Substitutions in a minibinder against a Streptomyces DUF3039 protein

A phenylalanine on a loop of the target, a DUF3039 domain-containing protein from Streptomyces, lay amid the site covered by an 82-residue helical minibinder. All structures and binding effects were computed, not measured.

Target: MERQQILDLYEWSPGVCFRHPDRGAVSTIVVKTLHPRGDGRHEIRACEDCVIAMEDIRREDAARRGSEYEPGHVGECEE

Starting binder: MSEEEIEKLIKKLIKIVEKEDSELMVNKKVYSIAVEIGDAEALDRAIKAFRKAKKKNPKKKKLYLAGIKVLEYLKKEAEKNS

A model of the two together, with the target as the first chain:
Amino acid sequence: MERQQILDLYEWSPGVCFRHPDRGAVSTIVVKTLHPRGDGRHEIRACEDCVIAMEDIRREDAARRGSEYEPGHVGECEE
Amino acid sequence: MSEEEIEKLIKKLIKIVEKEDSELMVNKKVYSIAVEIGDAEALDRAIKAFRKAKKKNPKKKKLYLAGIKVLEYLKKEAEKNS
């Protein structure tokens, strides 16, 4: 599946990427929501490059397990 | 957060880096724990621990540097509220 087809699966908004904070606010998605003790809510966000890298990891993991790979789910780790 | 909890989380951070092979996974897992720590001084201690561990295990240098980048960012964010 091509890069843009993968990116189009997600809803993008401005934010700071967890891997590239030096780039400032760029187009990102939420990949995990954290609830620190007593503090409410904190979002981990990933930029386009990092979403593609995470999809590559997910695809490789699925292949190792002999399971099916379906793109579009990097942010679906529930607590 | 107690001193004992902070020490436990810093030890957990080092175990993550020693077990991981991927900079992305280090970034994500370190970020999650660093948010739990939340305190600039405690995050500074974690950074110093990572620099020390990096020297002891140069084969994991890039992984420790990836973790330090996240810790430094979240330390700076925590300082904005002080």
């Amino acid at each position: 599946m091509e890069r843009q087809q993968i990116l189009d699966l997600y809803e993008w908004s401005p934010g700071v990427c967890f891997r590239h904070p030096d780039r400032g606010a760029v187009s990102t998605i939420v990949v995990k929501t954290l609830h620190p003790r007593g503090d409410g809510r904190h979002e981990i966000r990933a930029c386009e490059d990092c979403v593609i890298a995470m999809e590559d990891i997910r695809r490789e993991d699925a292949a190792r397990r002999g399971s099916e790979y379906e793109p579009g789910h990097v942010g679906e780790c529930e607590e | 957060m107690s001193e004992e909890e902070i020490e436990k989380l810093i030890k957990k951070l080092i175990k993550i880096v020693e077990k991981e092979d991927s900079e992305l996974m280090v970034n994500k897992k370190v970020y999650s724990i660093a948010v739990e720590i939340g305190d600039a001084e405690a995050l500074d201690r974690a950074i110093k621990a990572f620099r020390k561990a990096k020297k002891k295990n140069p084969k994991k240098k890039k992984l420790y540097l990836a973790g330090i980048k996240v810790l430094e960012y979240l330390k700076k964010e925590a300082e904005k509220n002080s």

Each trial altered the template, meaning the best binder so far. Substituted residues always belong to the binder, and the partners they contact belong to the target.

Trial 1 changed leucine 24 to phenylalanine, glutamate 36 to leucine and lysine 69 to glutamate. In helix 2, Leu24 had rested against Phe18, Arg19, Ala53, Met54 and Ile57, while Glu36 grazed Arg37. In helix 4, Lys69 had hydrogen-bonded to the Arg19 backbone, touched Pro21 and paired with Asp22. Following these substitutions, the binder was predicted to bind far less tightly. No reliable complex emerged. Crowding at 24 or a negative charge beside the target's Asp22 may have contributed.

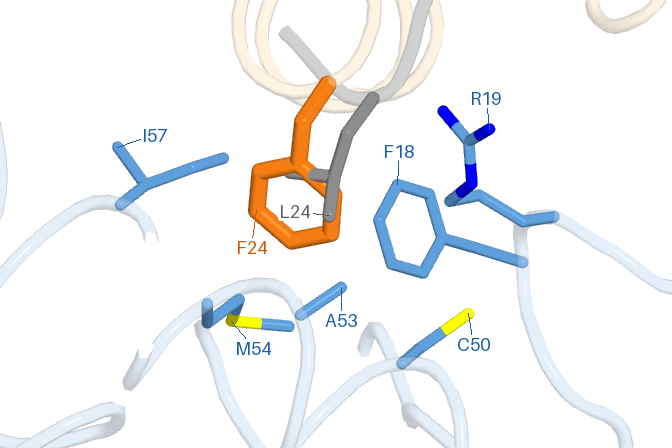
Leucine 24 to phenylalanine, with the old side chain gray, the new one orange and target residues, including Phe18, Met54 and Ile57, blue. These views use one predicted model apiece and draw its polar contacts as dashes; the text goes by what most predictions agree on, which may be fewer bonds.

Trial 2 changed glutamate 5 to glutamine, leucine 24 to alanine and lysine 28 to leucine. Glu5, in helix 1, had formed a salt bridge with Arg37, Leu24 had filled its largely hydrophobic patch, and Lys28, in helix 2, had touched Phe18 and Met54. Predicted binding was greatly diminished. Leu28 met Phe18, Lys32 and Ile44, but Gln5 lost the bridge and Ala24 reached only Arg19, plausibly leaving the patch underfilled.

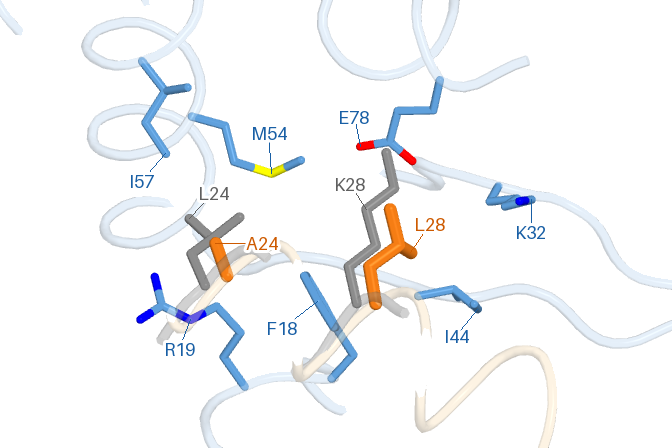
Leucine 24 to alanine and lysine 28 to leucine, near the target's Phe18, Arg19 and Ile44.

Trial 3 changed glutamate 5 to phenylalanine, tyrosine 31 to phenylalanine and serine 32 to isoleucine. Glu5 had paired with Arg37. In helix 2, Tyr31 had lain against Phe18, His42 and Ile44, hydrogen-bonding to His42, and Ser32 had touched Leu34. The swaps left a much weaker predicted binder, with no dependable placement. Losing the tyrosine hydroxyl was one possible cause.

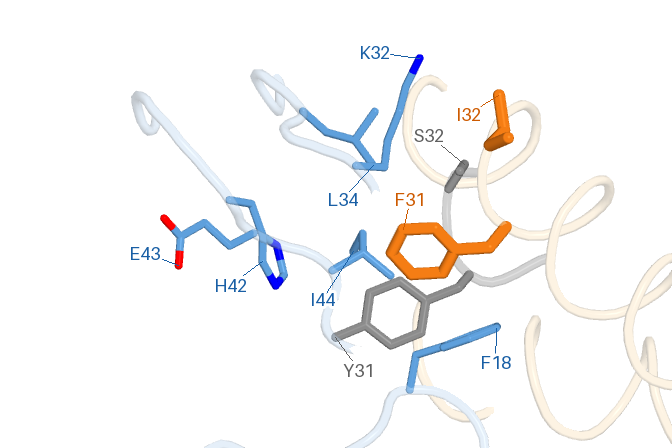
Tyrosine 31 to phenylalanine and serine 32 to isoleucine, near the target's Leu34, His42 and Ile44.

Trial 4 changed glutamate 36, which brushed Arg37, to aspartate. The computed verdict was a probable impairment. Asp36 only skimmed Pro36 and Arg37, and the binder's Glu5 lost its salt bridge, so the shorter acid may have acted indirectly.

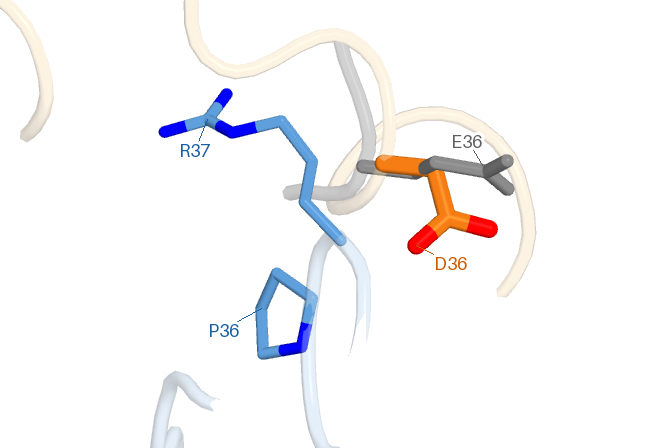
Glutamate 36 to aspartate, near the target's Pro36 and Arg37.

Trial 5 changed asparagine 27 to tyrosine, tyrosine 31 to asparagine and lysine 69 to arginine. Asn27, in helix 2, had touched Phe18 and hydrogen-bonded to Arg19, Tyr31 had bonded to His42, and Lys69 to the Arg19 backbone. Afterward, the binder was expected to hold far less tightly. Its position became uncertain, perhaps because several hydrogen-bonding side chains changed shape together.

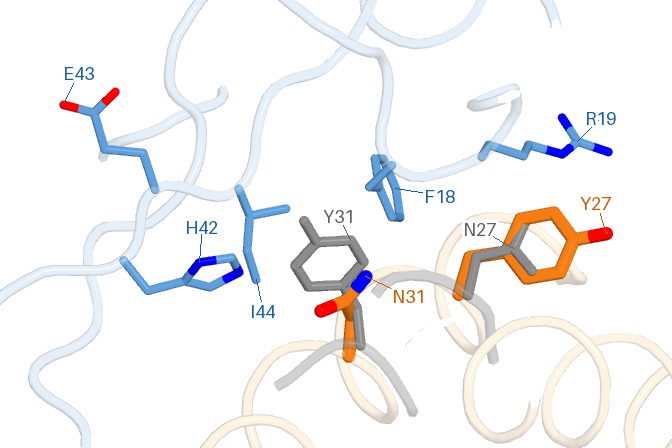
Asparagine 27 to tyrosine and tyrosine 31 to asparagine, near the target's Phe18, Arg19 and His42.

Trial 6 changed tyrosine 31, the partner of Phe18, His42 and Ile44, to proline. Modelled binding was sharply diminished, and no credible complex formed. Proline removed both aromatic ring and hydroxyl, and probably disrupted helix 2 as well.

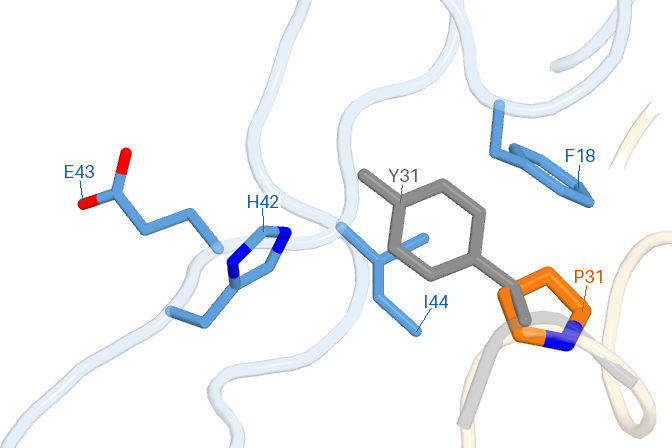
Tyrosine 31 to proline, overlaid on the template's pose near the target's Phe18, His42 and Ile44.

Trial 7 changed valine 70, in helix 4 and in marginal contact with Phe18, to threonine. Swapping it in gave a much stronger predicted binder, which became the template. Thr70 had no persistent partner. The binder's Lys28 gained Lys32, while its Glu5 lost Arg37 and its Tyr73 lost Val16. These contacts did not explain the gain.

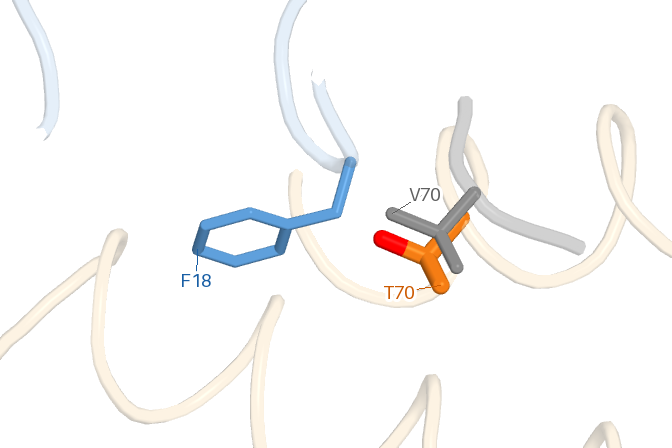
Valine 70 to threonine, near the target's Phe18.

Trial 8 changed lysine 69, still hydrogen-bonded to the Arg19 backbone, to leucine. The predicted effect was a severe impairment, without a trustworthy pose. Leucine cannot supply that bond. Since the variants carrying glutamate or arginine here had also fared badly, albeit with other substitutions, lysine's particular reach and amino group may have mattered.

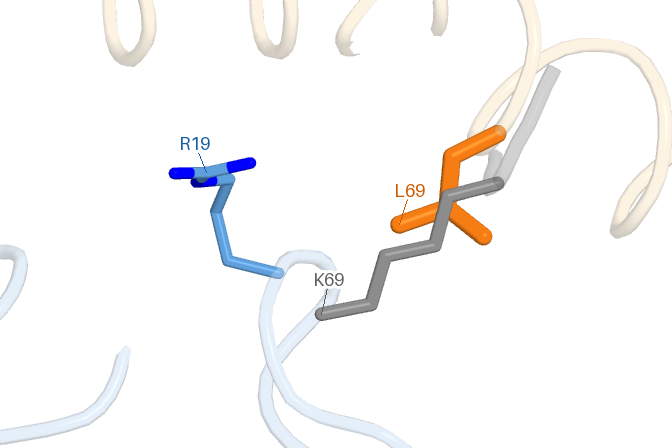
Lysine 69 to leucine, near the target's Arg19.

Trial 9 changed methionine 25 to glutamine, glutamate 36 to arginine and isoleucine 37 to proline, all in helix 2. Met25 had touched Ile57, Glu36 had made a backbone hydrogen bond with Arg37, and Ile37 had grazed that arginine. Following these changes, predicted binding was far weaker and the placement unresolved. Lost hydrophobic contact, charge repulsion and helix distortion were all candidates.

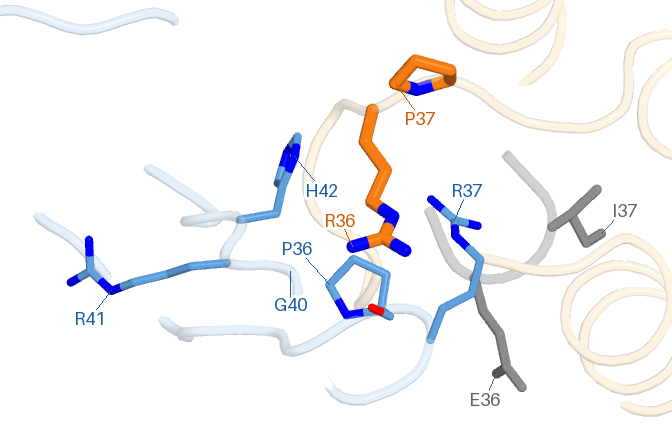
Glutamate 36 to arginine and isoleucine 37 to proline, overlaid on the template's pose near the target's Pro36 and Arg37.

Trial 10 changed lysine 19 to arginine, lysine 28 to tyrosine and serine 32 to methionine. Lys19, in helix 1, had no regular partner, Lys28 had touched Phe18, Lys32 and Met54, and Ser32 had touched Leu34. Predicted binding was enhanced, and all three substitutions entered the template. The binder's Arg19 stayed free, Tyr28 lay against Phe18, Lys32 and Ile44, and Met32 reached Lys32 and Leu34. Broader nonpolar coverage of the target's strands probably helped, though this trial could not apportion credit.

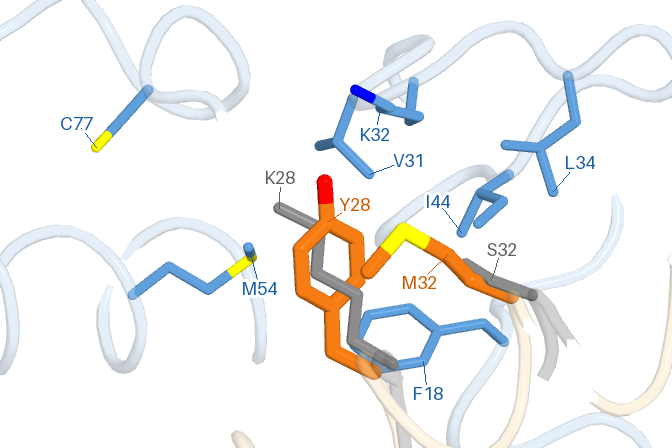
Lysine 28 to tyrosine and serine 32 to methionine, near the target's Phe18, Lys32, Leu34 and Ile44.

Trial 11 changed glutamate 20 to histidine, leucine 24 to isoleucine and lysine 29 to leucine. Glu20, in a loop, and Lys29, in helix 2, had lacked lasting contacts, whereas Leu24 had spanned its patch from Phe18 to Ile57. The swaps left an about equally good predicted binder, and the template stayed. Ile24 met Arg19, Cys50, Ala53 and Met54, His20 remained free and Leu29 brushed Glu78. The binder's Tyr28 gained Gly75 while its Lys69 lost the backbone bond, so gains and losses may have balanced.

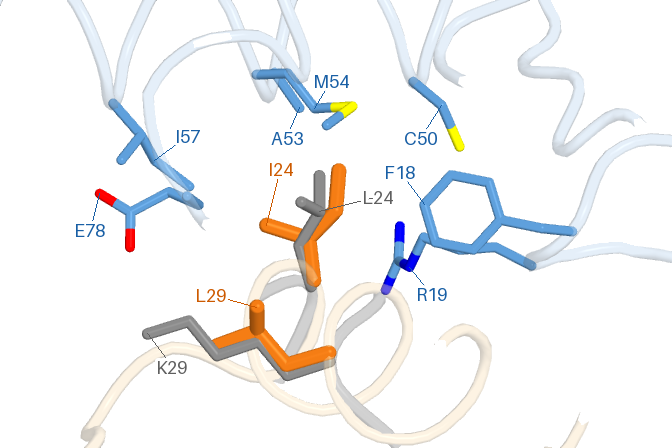
Leucine 24 to isoleucine and lysine 29 to leucine, near the target's Cys50, Met54 and Glu78.

Trial 12 changed lysine 15, in helix 1 and clear of the target, to arginine. The prediction was a probable wash, and the substitution was not kept. Arg15 likewise touched nothing, as might be expected of a like-charged exchange outside the interface.

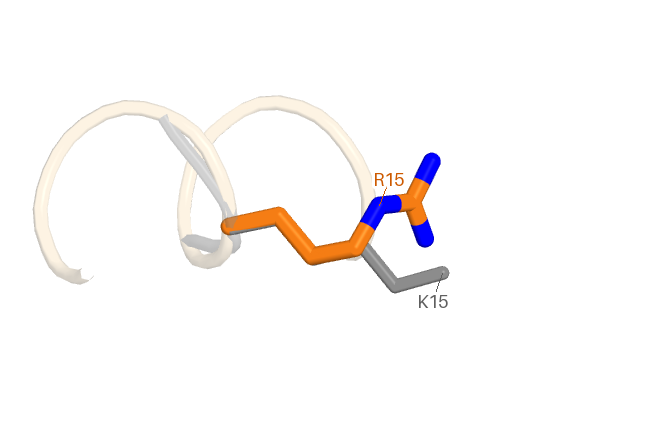
Lysine 15 to arginine, with no target residue close enough to be drawn.

Trial 13 changed tyrosine 28, which covered Phe18, Lys32 and Ile44, to leucine. With this substitution, the binder was predicted to bind far less tightly. Leu28 kept Phe18 and Ile44 but missed Lys32, and the binder's Val35 lost Leu34. Hydrophobicity alone seemed insufficient without tyrosine's length and flat ring.

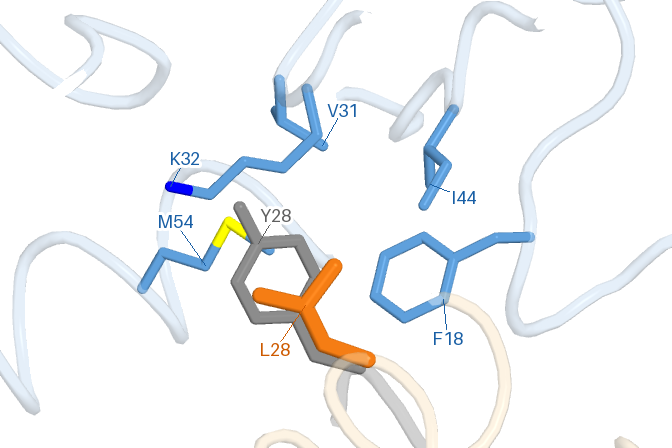
Tyrosine 28 to leucine, near the target's Phe18, Lys32 and Ile44.

Trial 14 changed leucine 24 to glutamine, glutamate 36 to glutamine and glycine 38 to glutamate. Leu24 had occupied its patch, Glu36 had skimmed Pro36 and Arg37, and Gly38, in a loop, had skimmed Arg37. Computed binding was greatly diminished. The binder adopted a different pose, with Gln24 grazing Arg19, Gln36 grazing Glu78, and Glu38 pairing with Lys32 and touching Leu34. A polar residue at 24 may have loosened the original anchorage.

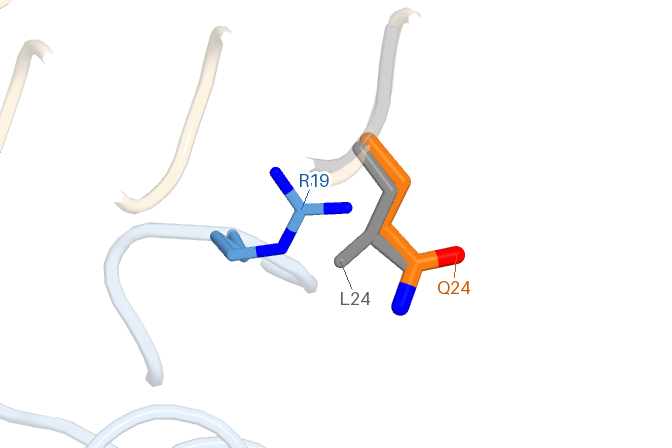
Leucine 24 to glutamine near the target's Arg19, with the old binder overlaid on the new pose.

Trial 15 changed only leucine 24, the partner of Phe18, Arg19, Ala53, Met54 and Ile57, to isoleucine. The swap gave a predicted binder of similar strength and was not adopted. Ile24 retained just Arg19 and Met54, and the binder's Lys69 again lost its bond, while its Tyr28 gained Val31 and Gly75. A hydrophobic side chain of the same size apparently sufficed, and that lysine bond was not indispensable.

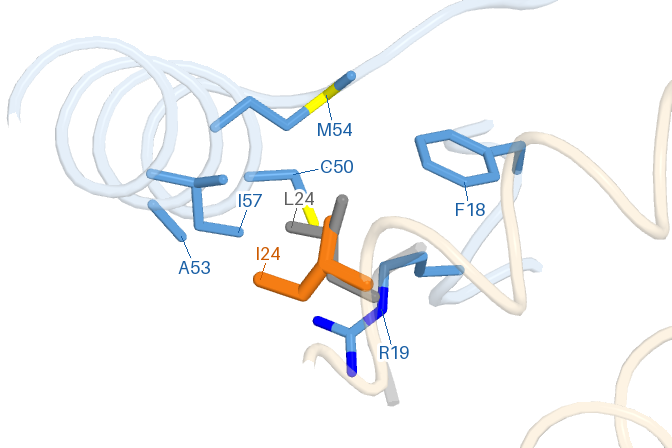
Leucine 24 to isoleucine, near the target's Phe18, Arg19 and Met54.

Trial 16 returned tyrosine 28, lying against Phe18, Lys32 and Ile44, to lysine. The model indicated a probable impairment. Lys28 touched Phe18 and formed a salt bridge with Glu78 but missed Lys32 and Ile44, and the binder's Met32 also lost Lys32. The ion pair seemingly could not replace the ring's packing, which supported a role for tyrosine in trial 10.

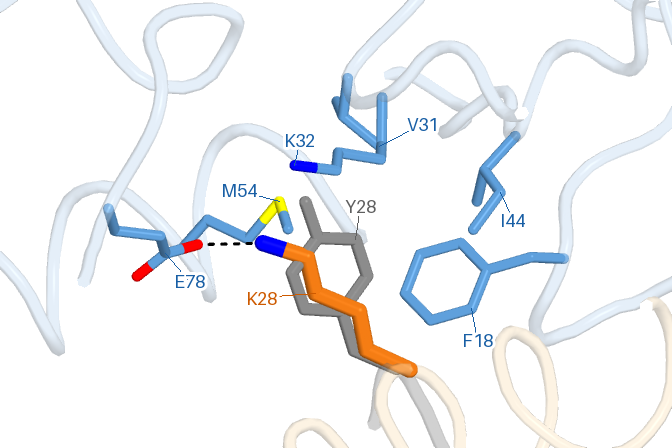
Tyrosine 28 to lysine, near the target's Phe18, Ile44 and Glu78.

Trial 17 changed glutamate 23 to glutamine, tyrosine 28 to histidine and lysine 29 to arginine, all in helix 2. Glu23 had brushed Arg19, Tyr28 had covered Phe18, Lys32 and Ile44, and Lys29 had been free. Following these substitutions, much looser binding was predicted. Gln23 and Arg29 behaved like their predecessors, but His28 reached only Phe18 and Ile44, making its smaller ring the likeliest cause.

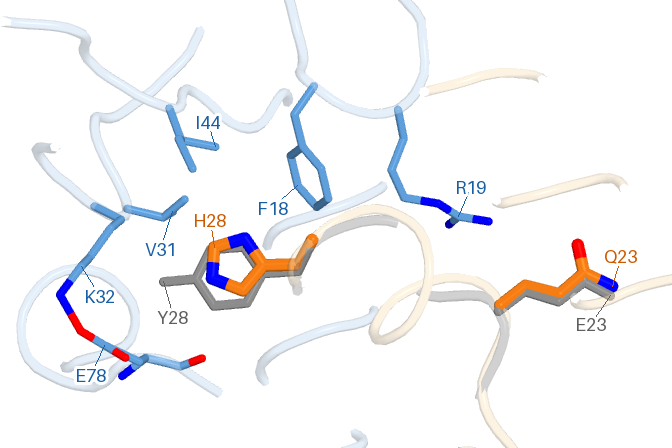
Tyrosine 28 to histidine and glutamate 23 to glutamine, near the target's Phe18, Arg19, Lys32 and Ile44.

The best design was that of trial 10, carrying Arg19, Tyr28, Met32 and Thr70. Its interface was modelled confidently, and its predicted binding far exceeded that of the start.

Final binder: MSEEEIEKLIKKLIKIVEREDSELMVNYKVYMIAVEIGDAEALDRAIKAFRKAKKKNPKKKKLYLAGIKTLEYLKKEAEKNS

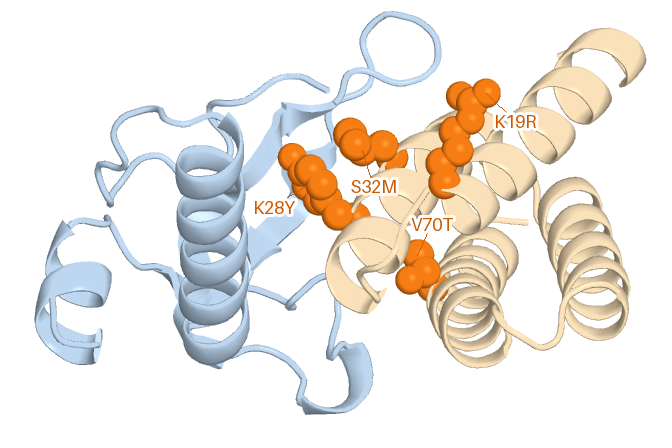
The final complex, with the target pale blue, the binder pale orange and side chains differing from the start as orange spheres.

The predictions favored a binder whose helix 2 surrounded the target's Phe18. Position 24 suited leucine or isoleucine against Arg19 and Met54, and position 28 suited tyrosine, long enough to span Phe18, Lys32 and Ile44. The binder's Asn27 and Tyr31 combined packing with hydrogen bonds to Arg19 and His42, while its Met25, Met32 and Val35 extended nonpolar contact to Ile57, Leu34 and Pro36. In helix 4, lysine was favored at 69 beside the target's Arg19 backbone and, for unexplained reasons, threonine at 70. The predictions argued against proline in helix 2, leucine at 69, aspartate at 36 and the other side chains tried at 28. Small, polar or bulky residues at 24 also looked unfavorable, although they were only tested alongside other substitutions.